User: The target is a DUF6858 family protein from Acidithiobacillaceae: MQQKTINEKFPIYYQEIMKGSTPYRNITEIVDALKAVLVKNPSSQIIAVFDLHDHVQQRGGKIADGILGAQTLLFCVANAIPHADIVALRPRSIGVTEFGDRFVLNFLEAPAQPVTDIMLALVEAVA

The starting nanobody, numbered sequentially along the chain, is: QVQLVESGGGLVQPGRSLRLSCAASGYTSALLVMAWYRQAPGKQRELVASILISGRAFYADSVKGRFTISRDNGKNTVYLQMNSLKPEDTAVYYCNVYGSDYWGQGTQVTVSS

Predicted complex (target, then binder):
């Protein structure tokens, strides 16, 4: 898994997964696999799967050629709101983009290393 | 409910080694992330090392090259091999699973001449 910086400031982790190297045939299958792994972790809760591709299409927006699907898995890994800053930082999300030949999974680095570690483990489990 | 039991601490001279163990119970499957923390008197608890279910490990700068974290997924057990121990490593060591409010009693490591 690699890290890069978006706009010189925002580190993301990303992983490409070639369809020939994985049992997952479409975006629904790999998102379901992420959900299955996540629910094994204590205090983890799935909030939603947001279909960004459908949302953009319904609004008449542009989708780059080659993108067949885009979904965001929203989830929490803790069960508290200790202060207001937390609301900007949670829930966490993992993006999944489907192309003809591959999936791309990505997420923003979390400020707390243990949260980033959980997100790394989730992506590694389906890669 | 999750229970975490740390062991393997002791009093050792600088430059010596210790191996800590932590058994996690109350789970039916392997945990995604297990970690070691430590707390010295008068200091905040700090992350020492973490290990993903894949075996990938991360370390605090202060212990890199000296400590090795490992795990046995079949037993939900995490280990910390501590080599080249320094007086600054003196602390109570705890294992934890992120998101757990449970902290056991920990295991005392004392490094002193």
């Amino acid at each position: 898994m690699q890290q890069k910086t978006i706009n010189e400031k925002f580190p993301i982790y990303y992983q490409e997964i070639m369809k020939g190297s994985t049992p997952y045939r479409n975006i629904t299958e790999i998102v379901d696999a992420l959900k299955a792994v996540l629910v094994k972790n204590p205090s983890s809760q799935i909030i939603a799967v947001f279909d960004l591709h459908d949302h953009v299409q319904q609004r008449g927006g542009k989708i780059a050629d080659g993108i067949l699907g885009a979904q965001t898995l929203l989830f929490c890994v803790a069960n508290a709101i200790p202060h207001a800053d937390i609301v900007a930082l949670r829930p966490r999300s993992i993006g999944v983009t489907e192309f003809g030949d591959r999936f791309v999974l990505n997420f923003l680095e979390a400020p707390a290393q243990p949260v980033t570690d959980i997100m790394l483990a989730l992506v590694e489990a389906v890669a | 409910q999750v229970q975490l039991v740390e062991s393997g601490g002791g009093l050792v001279q600088p430059g010596r080694s210790l191996r800590l163990s932590c058994a996690a119970s109350g789970y039916t499957s392997a945990l995604l992330v297990m970690a070691w923390y430590r707390q010295a008197p008068g200091k905040q608890r700090e992350l020492v090392a973490s290990i993903l279910i894949s075996g990938r490990a991360f370390y605090a700068d202060s212990v890199k090259g000296r400590f090795t974290i490992s795990r046995d997924n079949g037993k939900n057990t995490v280990y910390l091999q501590m080599n080249s121990l320094k007086p600054e490593d003196t602390a109570v060591y705890y294992c934890n699973v992120y998101g757990s409010d449970y902290w056991g009693q920990g295991t005392q490591v004392t490094v002193s001449s």

Reply: All structures and effects on binding here are computed predictions, not measurements.

User: Do S54A and Y98L together make a stronger or weaker binder?

Reply: Weaker, by prediction. In the starting baseline, S54 in CDR2 hydrogen-bonds to target E124, while Y98 in CDR3 rests against target V77, P114, V115 and I118. Alanine lacks the hydroxyl and leucine the broad ring, but the mutant has no reliable placement to show which loss matters.

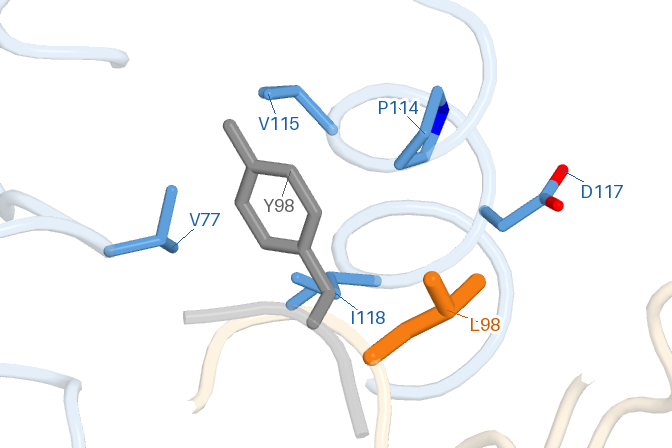
Y98L beside target V77, P114, V115 and I118, with the old side chain gray, the new orange and target residues blue. Throughout, dashed lines are the polar contacts of just the one model drawn; the text counts only contacts that most of the models share.

User: Is S54T with Y98W bad news for binding?

Reply: Yes, predicted binding falls. Threonine keeps a hydroxyl and tryptophan stays aromatic, yet the pose becomes uncertain. Either residue's extra bulk may fit poorly.

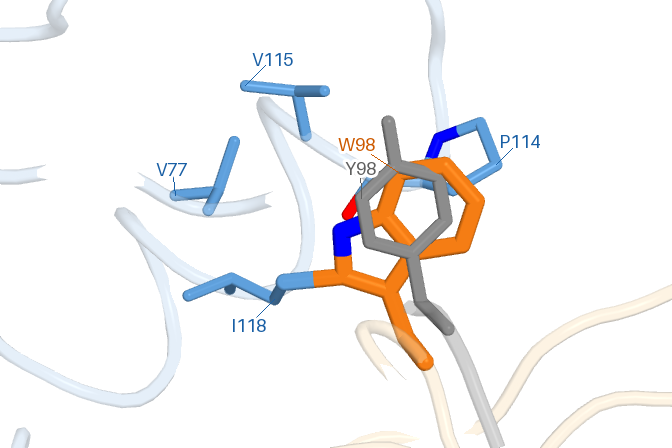
Y98W beside target V77, P114, V115 and I118.

User: Does the R56L, F58M mutant bind more tightly than the baseline?

Reply: No, it is predicted to bind less tightly. In CDR2, R56 forms a salt bridge with target E124, and F58 lies against target D117 and L120. The charge and the ring go together, and no dependable pose emerges.

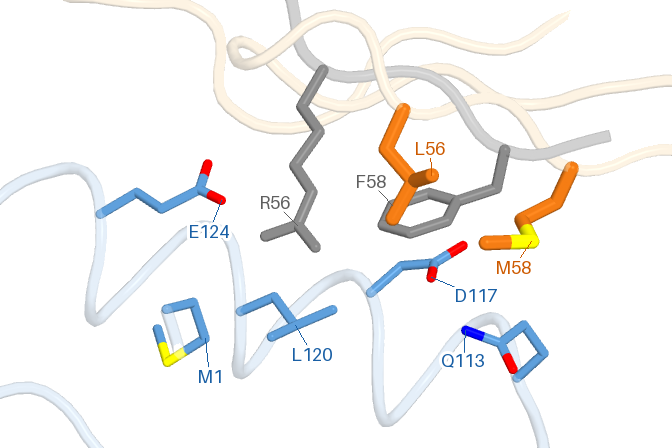
R56L and F58M near target Q113, D117, L120 and E124.

User: Do S50W and R56Y tighten or loosen the complex?

Reply: They loosen the modelled complex, leaving its arrangement unclear. Large rings replace both S50, which hydrogen-bonds to target D117, and the arginine paired with target E124. These acidic helix residues may prefer their original polar partners.

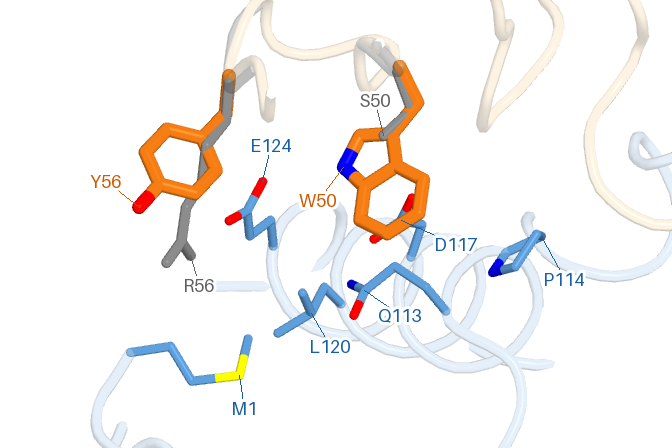
S50W and R56Y, overlaid on the baseline pose, near target D117, L120 and E124.

User: Would Y98A with Y102W compromise the binder's hold?

Reply: Unlikely; the predicted hold is far tighter, and this becomes the baseline. A98 still touches target P114 and I118, and its backbone hydrogen-bonds to target S43. In CDR3, Y102 has no steady contact, whereas W102 packs against target P42, which binder V97 leaves. Binder Y27 also gains a hydrogen bond to the target's K40 backbone. The smaller residue may let the loop settle while tryptophan covers the proline, though their shares cannot be separated.

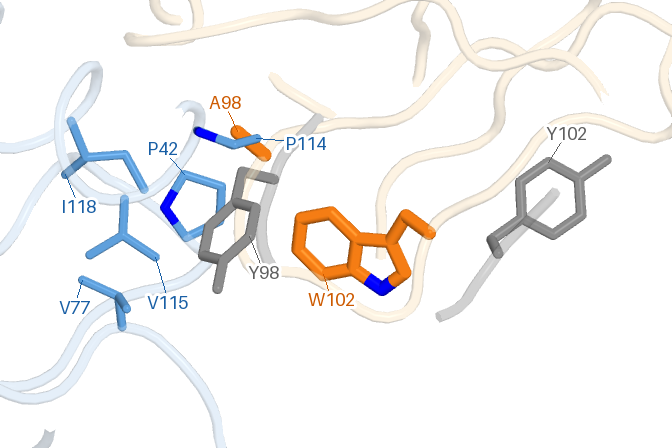
Y98A and Y102W with target P42, V77, P114, V115 and I118.

User: True or false: L52D with F58L changes binding very little.

Reply: False; predicted binding deteriorates sharply, with no trustworthy pose. L52 in CDR2 sits against target D117, L120 and A121. Aspartate would put a negative charge on that greasy patch, near acidic residues. Removing the F58 ring may add to the cost.

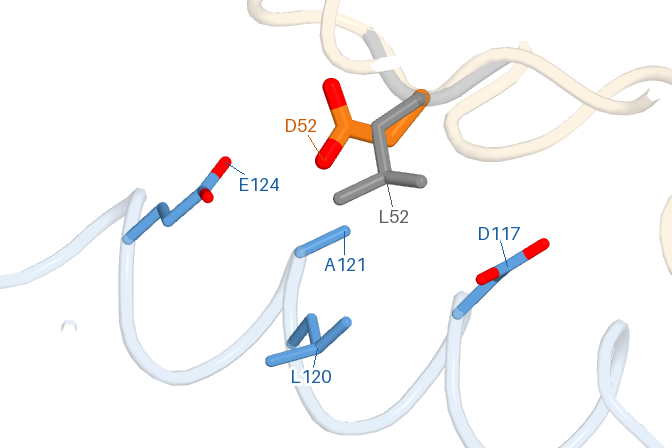
L52D, overlaid on the baseline pose, beside target D117, L120, A121 and E124.

User: Is the L52F, A98Y mutant stronger or weaker?

Reply: Weaker, as modelled. F52 keeps leucine's contacts and reaches target E124. Y98 hydrogen-bonds to target D117 but gives up target S43 and I118, and binder L32 slips off target V37. The larger side chains seem to shift the fit, despite adding contacts.

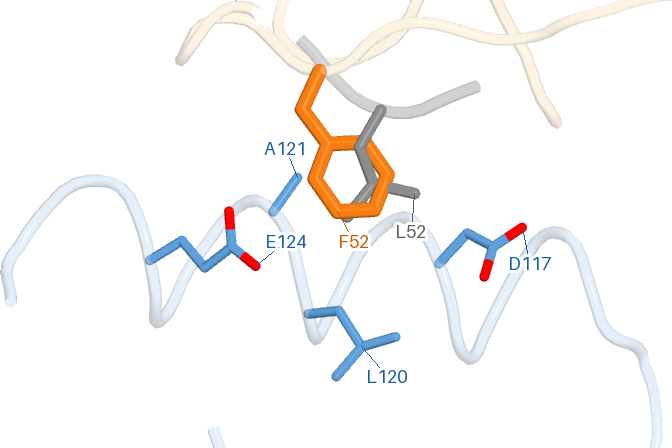
L52F beside target D117, L120, A121 and E124.

User: Are S50R and A98I bad news?

Reply: Yes, binding is expected to weaken. R50 turns the hydrogen bond with target D117 into a salt bridge, but I98 retains only target P114. Binder L31, L32 and L47 lose target P42, V37 and Q113, respectively. The charge pair apparently cannot repay the lost packing.

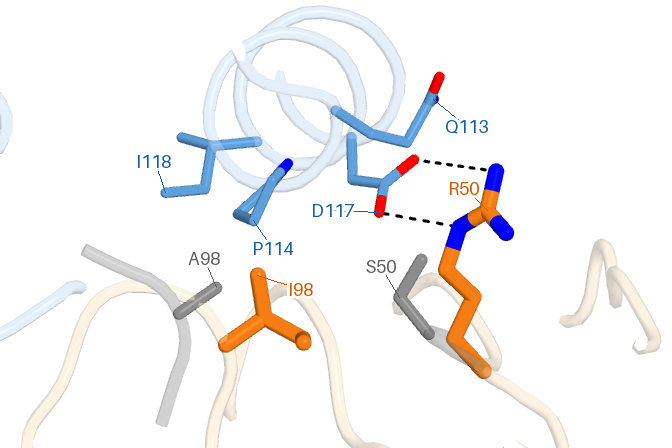
S50R and A98I with target Q113, P114, D117 and I118.

User: Does the I53N, A98R mutant bind more tightly?

Reply: No, far less tightly in the prediction, and its position is unresolved. I53 in CDR2 has no steady target contact, though it might support its loop. Arginine at 98 would bring a long, charged chain to the target's nonpolar P114 and I118.

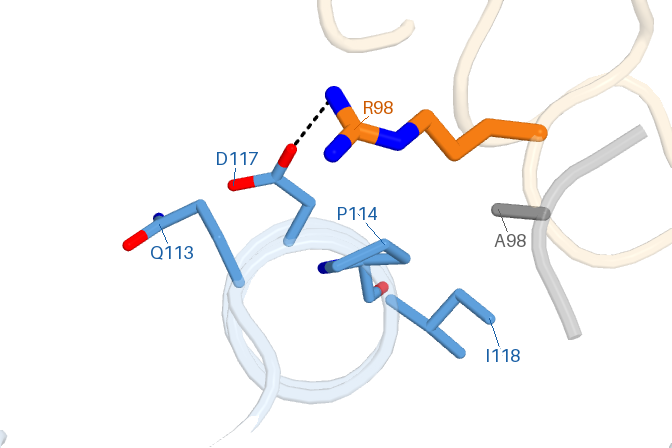
A98R near target Q113, P114, D117 and I118.

User: Do L32S and F58Q tighten or loosen the complex?

Reply: They loosen the modelled complex greatly, leaving no clear pose. L32 in CDR1 nestles among target V37, N41, A121 and L122, while F58 meets target Q113, D117 and L120. Polar replacements probably sacrifice hydrophobic packing at one or both sites.

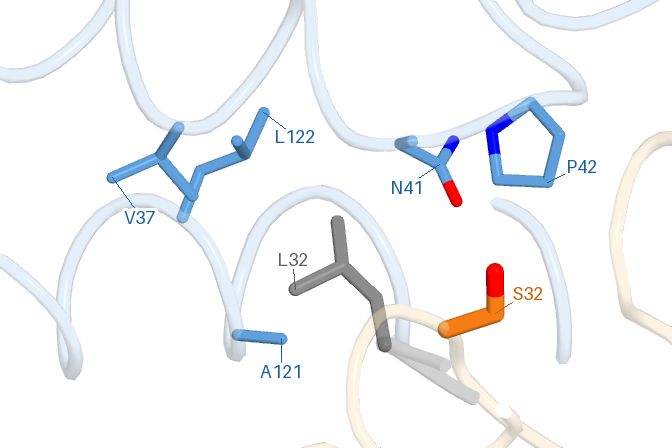
L32S, overlaid on the baseline pose, among target V37, N41, P42, A121 and L122.

User: Would L52I with G99T compromise the hold?

Reply: Unlikely; the predicted hold tightens, giving a new baseline. I52 keeps the same neighbours as leucine. G99 in CDR3 only grazes the target, whereas T99 hydrogen-bonds to the target's V77 backbone and packs against target P114. That plausibly outweighs binder A98 losing target S43 and I118, although isoleucine may contribute too.

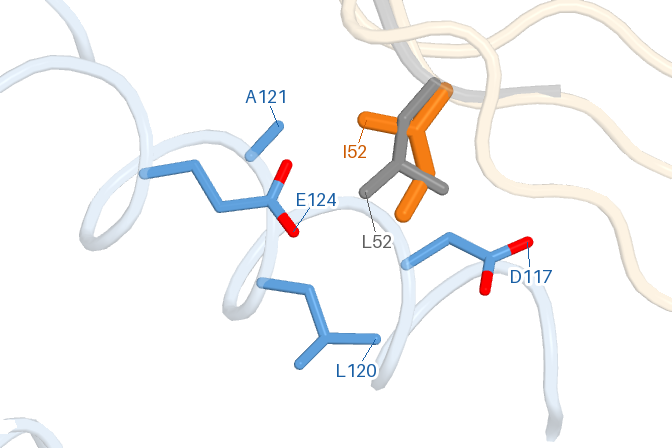
L52I beside target D117, L120, A121 and E124.

User: True or false: R56L with A98L changes binding very little.

Reply: False; computed binding drops steeply. L56 loses the salt bridge to target E124 and hardly reaches target L120. L98 packs more fully against target P114 and I118, but binder T99 loses P114. Both the missing charge and crowding in CDR3 could be responsible.

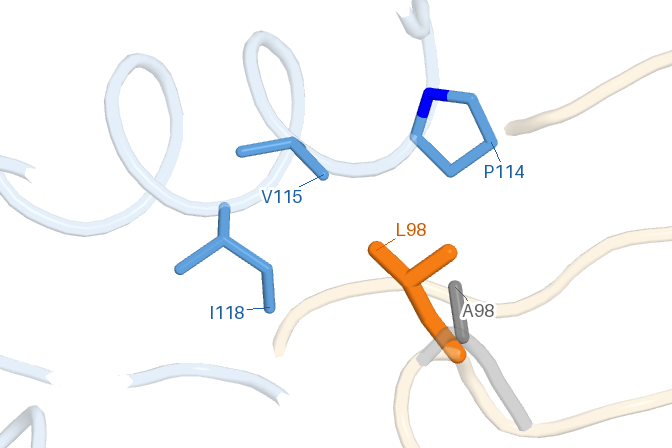
A98L beside target P114, V115 and I118.

User: Do V33A and S100T make a stronger or weaker binder?

Reply: Stronger, by prediction, so both join the baseline. In CDR1, A33 largely gives up valine's contacts with target D117 and I118, while binder L32 gains I118. In CDR3, S100 merely brushes target S43, whereas T100 packs against target P42. Trimming one side chain and adding a methyl to another may improve the seating, even though binder L47 loses target P114.

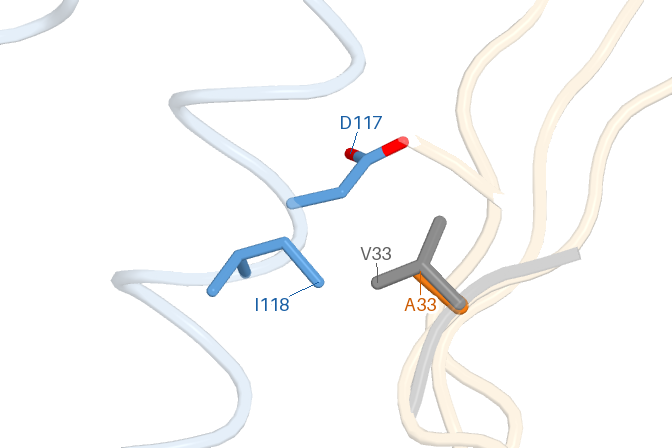
V33A beside target D117 and I118.

User: Is I52F with F58Y bad news?

Reply: Yes, predicted binding is much weaker, with no settled pose. A ring replaces I52 against target D117, L120 and A121, and F58, now touching only target Q113, gains a hydroxyl. Both mutants containing F52 fare worse, hinting at limited room, but neither isolates it.

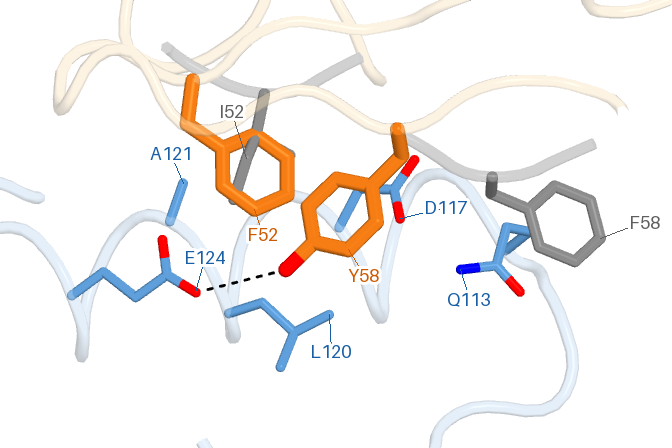
I52F and F58Y near target Q113, D117, L120, A121 and E124.

User: Does the L32T, W102V mutant bind more tightly?

Reply: No, it is expected to bind far less tightly and cannot be placed reliably. L32 spans target V37, N41, I118 and A121, and W102 covers target P42. Both replacements are shorter and probably leave nonpolar surface uncovered.

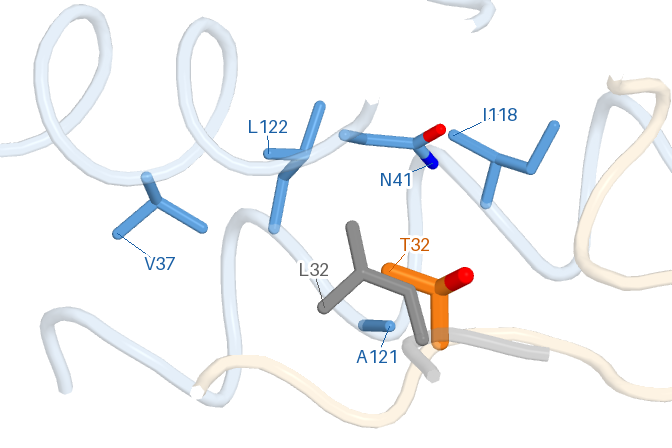
L32T among target V37, N41, I118, A121 and L122.

User: Do S50T and T99R tighten or loosen the complex?

Reply: They loosen the modelled complex markedly, and the pose is uncertain. In this baseline, T99 hydrogen-bonds to target S43 and the V77 backbone, and packs against target V77, P114 and V115. Arginine is probably too long for that niche. Threonine's added methyl at 50 could also disturb the bond to target D117.

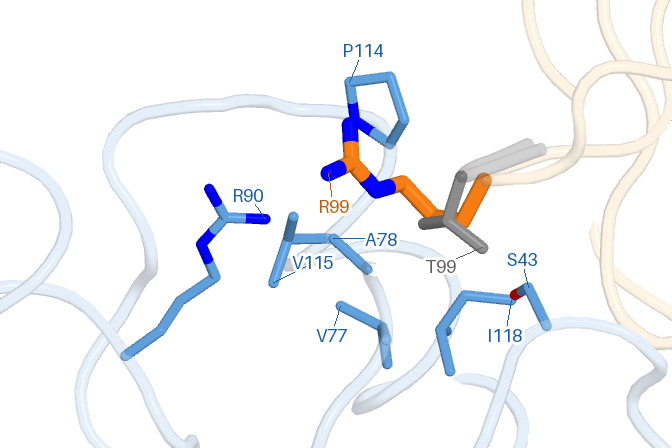
T99R near target S43, V77, R90, P114, V115 and I118.

User: Which design is best overall, and what does this target want?

Reply: The best carries V33A, L52I, Y98A, G99T, S100T and Y102W: QVQLVESGGGLVQPGRSLRLSCAASGYTSALLAMAWYRQAPGKQRELVASIIISGRAFYADSVKGRFTISRDNGKNTVYLQMNSLKPEDTAVYYCNVATTDWWGQGTQVTVSS

It is predicted to bind far better than the starting nanobody, with moderate confidence in its interface.

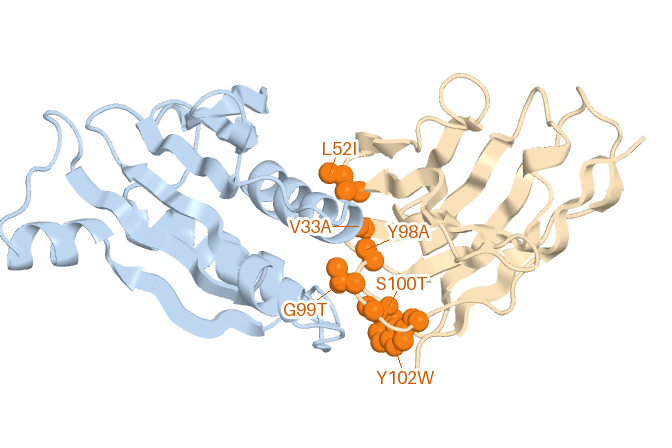
The final complex, with the target pale blue, the binder pale orange and the changed side chains as orange spheres.

Reply: Substitutions come in pairs, so individual preferences are inferences. Along the target's helix, the predictions favor binder S50 bonding to D117, and binder S54 and R56 engaging E124. They favor aliphatic L32 and I52 on the nonpolar surface around target A121, with F58 kept beside target Q113.

Target P42 suits a cluster of binder Y27, L31, T100 and W102. Binder positions 33 and 98 do well as alanine, and 99 as threonine, whose hydroxyl and methyl suit the mixed site around target S43, V77 and P114.

The predictions argue against bulk at binder positions 50, 98 and 99, a ring or negative charge at 52, small polar residues at 32, and losing the positive charge at 56.